# Fitting a minibinder to a Sulfitobacter response regulator

A histidine stood at one edge of the binding site, on a helix that continued through small residues to a valine. Beside it lay a hydrophobic patch bordered by glutamates. The target was a response regulator from an unclassified Sulfitobacter, possibly a single domain of that protein, and the binder was an 80-residue helical miniprotein.

Target sequence: MTTDTLPEEIDGFLAAGMQGCLIKPLRTTMLRDILGRLDDFKQGQGEDIPLIDGDILLELYAVMERSAFVELLVQVVDEIEGARAQVSQYVSNNSYEQLARCAHKVAGSAAVVGASELQQAAAALETAAKVTGRATVVERFSAFDAKAVETAPVLREYRHGL

Starting binder: MIEKLEKILEEGPDDRELLIKAMDEIAKEVKENYPDSYSFRSSVKILFKFAKKSKNPETLASFLRIVLRRFKYFKEYQSN

Folding the sequences together gives this model.
Amino acid sequence: MTTDTLPEEIDGFLAAGMQGCLIKPLRTTMLRDILGRLDDFKQGQGEDIPLIDGDILLELYAVMERSAFVELLVQVVDEIEGARAQVSQYVSNNSYEQLARCAHKVAGSAAVVGASELQQAAAALETAAKVTGRATVVERFSAFDAKAVETAPVLREYRHGL
Amino acid sequence: MIEKLEKILEEGPDDRELLIKAMDEIAKEVKENYPDSYSFRSSVKILFKFAKKSKNPETLASFLRIVLRRFKYFKEYQSN
Repeated sequence: MTTDTLPEEIDGFLAAGMQGCLIKPLRTTMLRDILGRLDDFKQGQGEDIPLIDGDILLELYAVMERSAFVELLVQVVDEIEGARAQVSQYVSNNSYEQLARCAHKVAGSAAVVGASELQQAAAALETAAKVTGRATVVERFSAFDAKAVETAPVLREYRHGL
Repeated sequence: MIEKLEKILEEGPDDRELLIKAMDEIAKEVKENYPDSYSFRSSVKILFKFAKKSKNPETLASFLRIVLRRFKYFKEYQSN
């Protein structure tokens, strides 16, 4: 008999203090099923590298209390969305030192949650702001913004599924 | 350094201040030895920020284990 398992039931199972070896096999299988359903958004991209590396998120989920994990996701989403406005302004104003600092922070936030494509785009934008000219900065800003738009909703879906 | 910290973590540390010192040591090493790897440096700071919110040493130890594992993978990528 197969039981539909919700993220809340998984957290409750772990919080009840089940044995580690028994919990680990069951939790991994359940999380893979849940994450697999959420990852279906990526199949239309035609890329080998996933937008979100689910193994990185799973690593955090396994060691954090549920409320702390949700708080981390909220903070990262807020930083991504806030950074879009700041980056756009800094590009328009040619404020490249501030642009580099903002891109640096977003790259770090993206790395925490495994948002590999956004991380790369933010890192490339930071480099462009430090060592190249406006044409490269504008190009990298466009790539960064596109990845931020793609990434934030996926992270929200992980949050809501918890 | 990594090997020393891994042995400390295997022993099940319950000293929060020792774990915080280990976090600061890792952050310093990453900054000094990998100054151009901004996203990794920033990610370490974020993870340690969340770890330091907890008063439970096991939570801090778990975050340290994650950061050490990511640091090993990061070093592998730097050689490629």

Binding was never measured; all structures and outcomes here were computed.

In the starting model, binder helix 3 ran from target H104 past G108 to V112, and placed its F50 against target E71, L72 and Q75. Helix 4 covered target V63 and M64, while its R69 and R70 formed salt bridges with target E59. Each step mutated the incumbent, the best design up to that point.

## Helix 3 and the outlying helix 1

The first step, F50M, was predicted to be harmless. Methionine gave up the ring's packing on target E71 and L72 and lay against Q75 and V76, with a backbone hydrogen bond to Q75. As the binder shifted, its K53 lost a salt bridge to target E71, but its F63 reached target L72. Gains may have offset losses, and the starting design remained the incumbent.

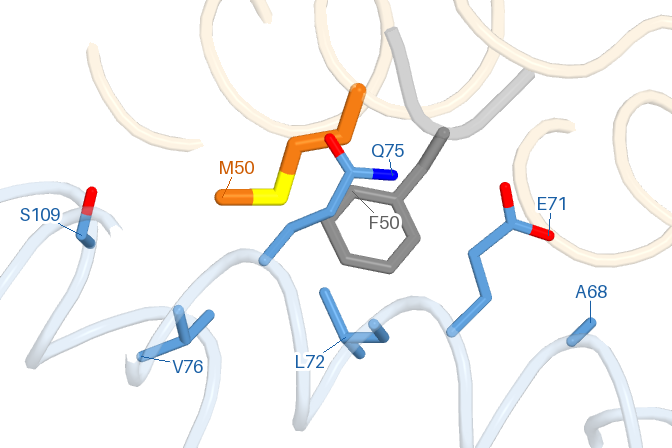
F50M near target E71, L72, Q75 and V76, with the old side chain in gray, the new one in orange and target residues in blue. In every panel, a dashed line is a polar contact in that particular model; the text goes by what most predictions agree on, which may be fewer bonds.

E10D left predicted binding about the same and was not kept. Neither acidic side chain made lasting contact with the target from this position on helix 1.

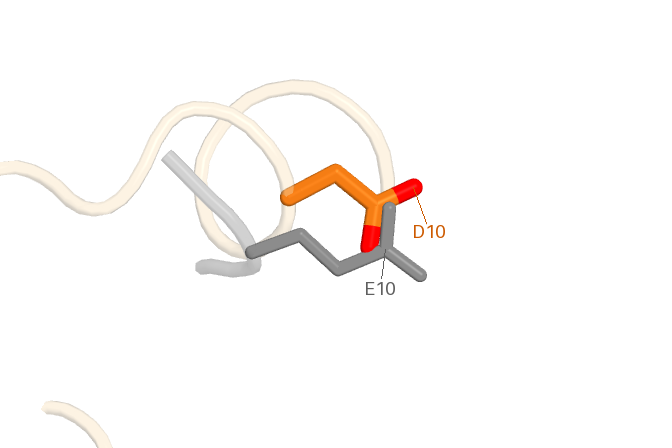
E10D, with no target residue near enough to be drawn.

## Around target H104, V63 and M64

Y38K+K53R+S62G+F63L was predicted to improve binding and became the incumbent. Binder L63 touched both target V63 and M64, where phenylalanine had touched only M64. Binder G62 only grazed target V63, and binder T59 gained a hydrogen bond to that residue's backbone, so the smaller side chains may have let helix 4 settle better. Binder R53 preserved the salt bridge to target E71. Binder K38 stayed against target H104 but exchanged a hydrogen bond with target K130 for a close approach of like charges. No single mutation could be credited.

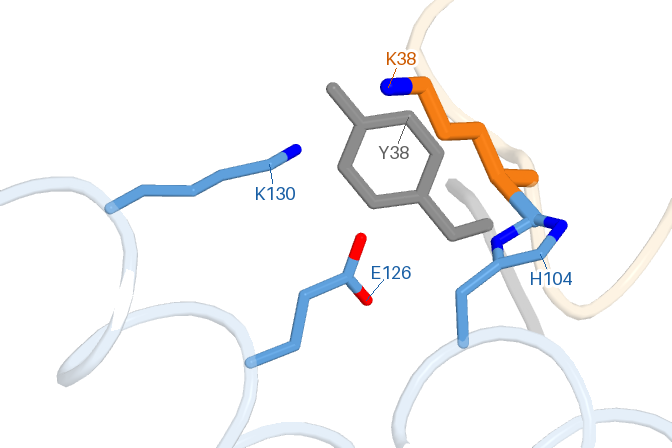
Y38K beside target H104, E126 and K130.

With L63I, the design was predicted to bind more weakly. Isoleucine held on to target M64 but lost V63, and the binder shifted. Because the two side chains are isomers, shape was the likely cause: isoleucine branches nearer the backbone. Leucine was retained.

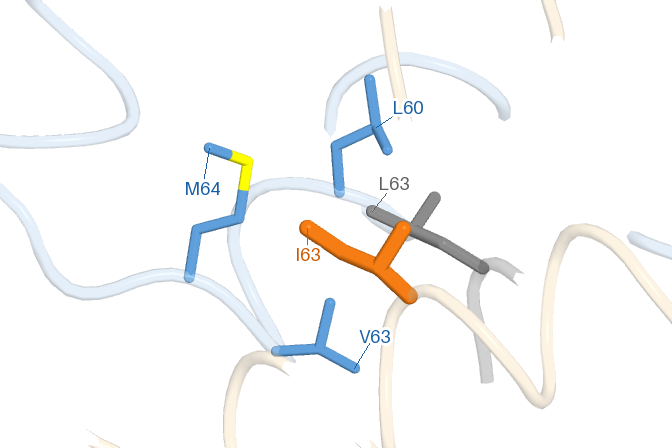
L63I beside target L60, V63 and M64.

S39Y+K49Y was inferior by the score. Binder S39 had rested on target A107; tyrosine also reached H104, A123 and E126, hydrogen-bonding to the last. Yet the binder moved, and its S43 left target G108. Binder position 49 only brushed the target before and after, which suggested that the bulk at 39 had displaced helix 3, although the pair was not separated.

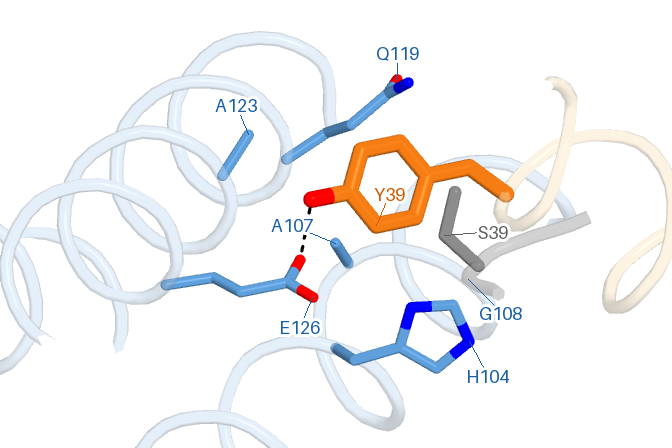
S39Y among target H104, A107, G108, A123 and E126.

K38W+S39Q+R53V+S54N was predicted to be very harmful. The binder could no longer be placed reliably, so its new contacts were unknown. Valine could not form the salt bridge of binder R53 with target E71, and the hydrogen bond from binder S54 to target E65 was put at risk. Larger residues at 38 and 39 may also have crowded the helix bearing target H104.

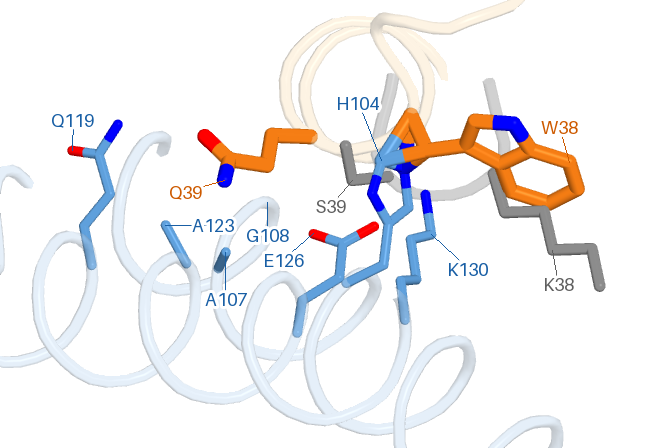
S39Q and K38W with target H104, A107, E126 and K130.

## The center of the interface and its flanks

I46Q was neutral by the score. Isoleucine had packed against target S109 and V112; glutamine lay along K105, G108 and S109 and hydrogen-bonded to S109. The binder slid, gaining polar contacts that included a salt bridge from its K49 to target E79, while its residues 38, 39 and 43 lost their packing. The trade appeared even, and I46 stayed.

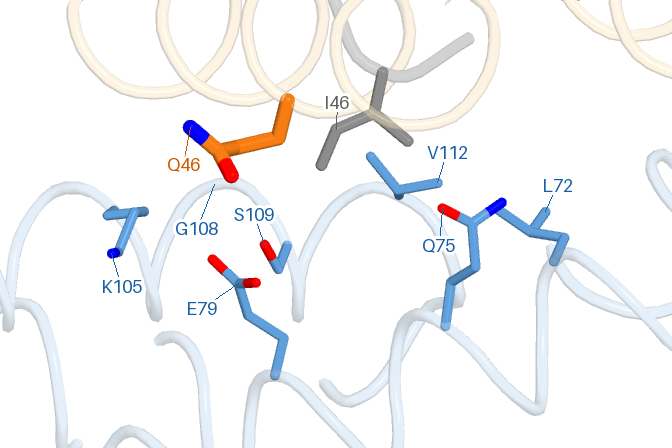
I46Q with target K105, G108, S109 and V112.

L47Y+T59V+L63F+R69K was predicted to impair binding severely. The binder adopted a different pose, with its Y47 still on target V112 and its F63 against target L60, M64, L72 and V112. Binder V59 touched target A68 but lacked the hydroxyl for the old backbone hydrogen bond, and binder K69 did not maintain the salt bridge to target E59. The added hydrophobic contact apparently failed to compensate, though the blame could not be divided.

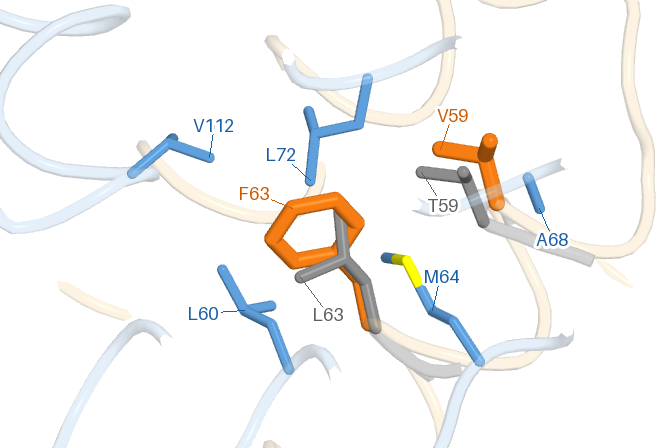
L63F and T59V with target L60, M64, A68, L72 and V112, the old binder superimposed on the new pose.

## The rim and the noncontacting surface

K38L made little difference to predicted binding and was set aside. Leucine still lay against target H104, the like-charge pairing with target K130 disappeared, and binder residues 38 and 39 gained backbone hydrogen bonds to H104. The repulsion had probably cost little, as is common where water screens charges.

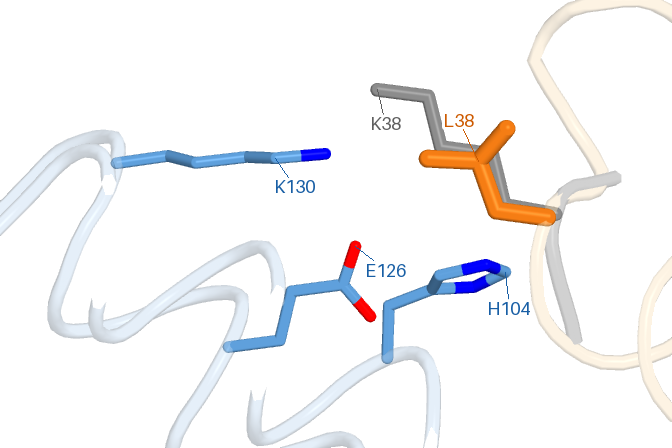
K38L near target H104, E126 and K130.

E58K+Y77M was superior by the score and was carried forward. Neither helix 4 position contacted the target steadily, before or after. Elsewhere, binder S39 gained contact with target H104 and binder F50 lost contact with target Q75. These small changes did not explain the result.

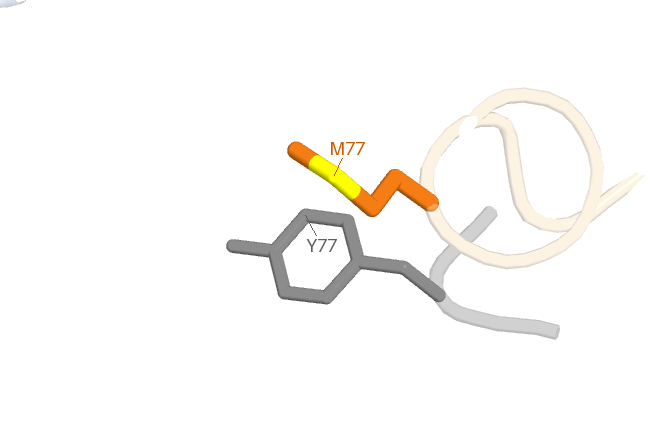
Y77M, with no target residue within drawing range.

## The target's M64–E65 loop and the adjoining helix

T59E was predicted to be helpful and joined the incumbent. Threonine had hydrogen-bonded to the backbone of target V63; glutamate instead bonded to the backbone of E65 and packed on M64 and E65. Binder N56 also replaced binder S54 as a hydrogen-bond partner of target E65. The longer side chain presumably reached the loop better, and a backbone amide can satisfy a carboxylate even in acidic surroundings.

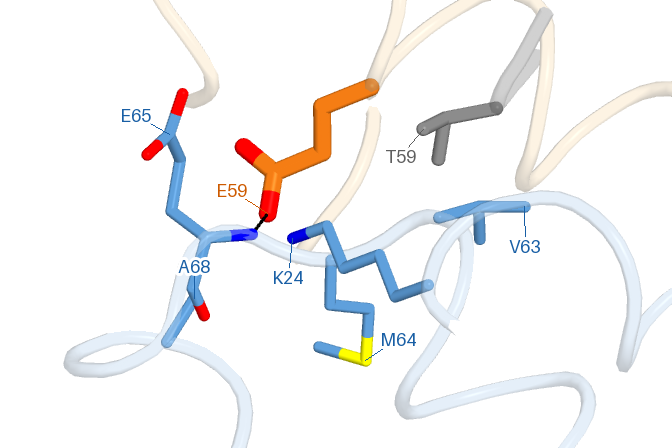
T59E with target K24, V63, M64, E65 and A68.

The design carrying I46S+E59Y was predicted to bind far more weakly. Binder S46 hydrogen-bonded to target S109 but no longer covered V112. Binder Y59 kept target M64 but left E65 for A68, E71, L72 and Q75. In the shifted pose, binder S39 lost target H104 and A107, and binder F50 lost target M64. Lost hydrophobic cover, the lost loop hydrogen bond or both could have been responsible.

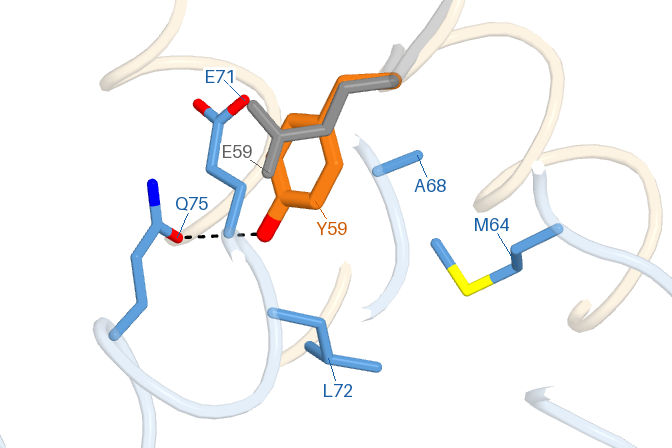
E59Y with target M64, A68, E71, L72 and Q75, the old binder overlaid on the new pose.

K49A was predicted to be harmless, though it was not adopted. Alanine removed a hydrogen bond to target Q75 and made no steady contact of its own, implying that the bond had contributed little.

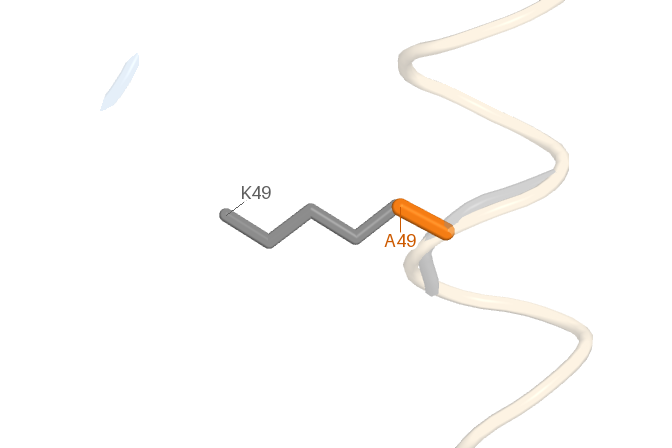
K49A, with the old binder overlaid on the new pose and no target residue close enough to show.

## Opposite target A107 and G108

S39I was predicted to impair binding. Isoleucine kept target A107 but lost H104, and binder S43 came away from target G108, as it had in the step containing S39Y. Alanine and glycine allow helices to approach closely, so a large side chain here probably acted as a wedge.

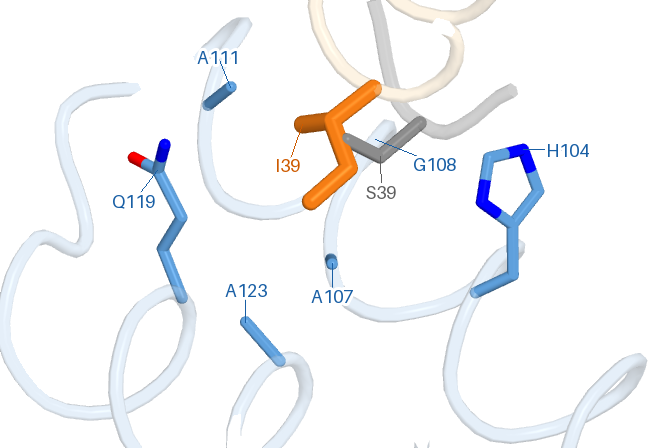
S39I facing target H104, A107, G108 and A111.

S39I+R53K+N56S+Y73N was inferior to the incumbent by the score. Binder I39 again lost target H104, and binder S56 barely reached target E65, to which asparagine had hydrogen-bonded. Binder K53 retained the salt bridge to target E71, and position 73 remained out of steady contact. S39I alone had been unfavorable and may have accounted for the decline.

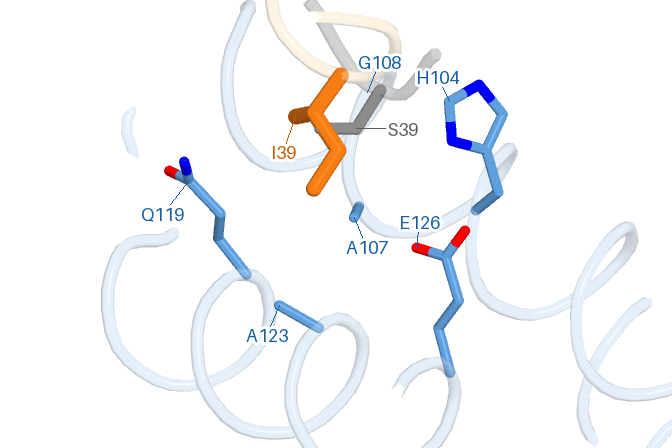
S39I with target H104, A107, G108 and E126.

## What the target favored

The best design combined Y38K+K53R+S62G+F63L, E58K+Y77M and T59E. It was far superior to the start by the score, and its interface was predicted with confidence.

Final binder: MIEKLEKILEEGPDDRELLIKAMDEIAKEVKENYPDSKSFRSSVKILFKFAKRSKNPKELAGLLRIVLRRFKYFKEMQSN

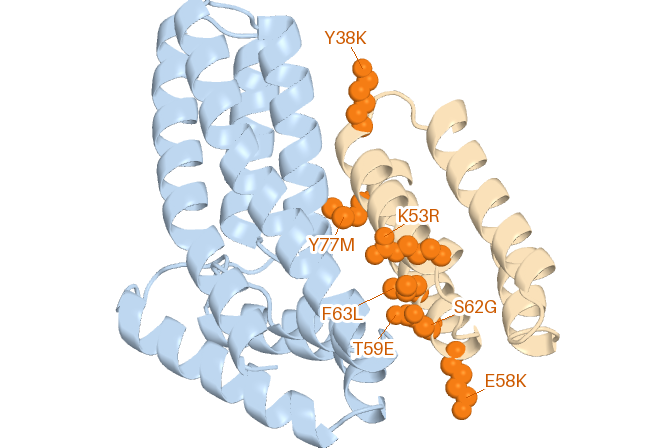
The final complex, with the target in pale blue, the binder in pale orange and side chains that differ from the start as orange spheres.

The predictions favored a hydrophobic center: binder I46 and L47 on target V112, binder F50 against target M64, A68 and L72, and binder L63 and I66 around target V63. Leucine suited binder position 63 better than isoleucine. Polar contacts bordered this center, with binder R53 paired to target E71, binder R69 and R70 paired to target E59, and binder N56 and E59 hydrogen-bonded to target E65. Of these, only the glutamate at binder position 59 was supported by a single mutation. Binder positions 38 and 49 were permissive, and glutamine at 46 and methionine at 50 were tolerated when tried.

The predictions favored a small serine at binder position 39 and disfavored every design with a larger residue there. They also went strongly against combinations that gave up bordering salt bridges or hydrogen bonds to the target loop, even when a new aromatic ring touched more of the target.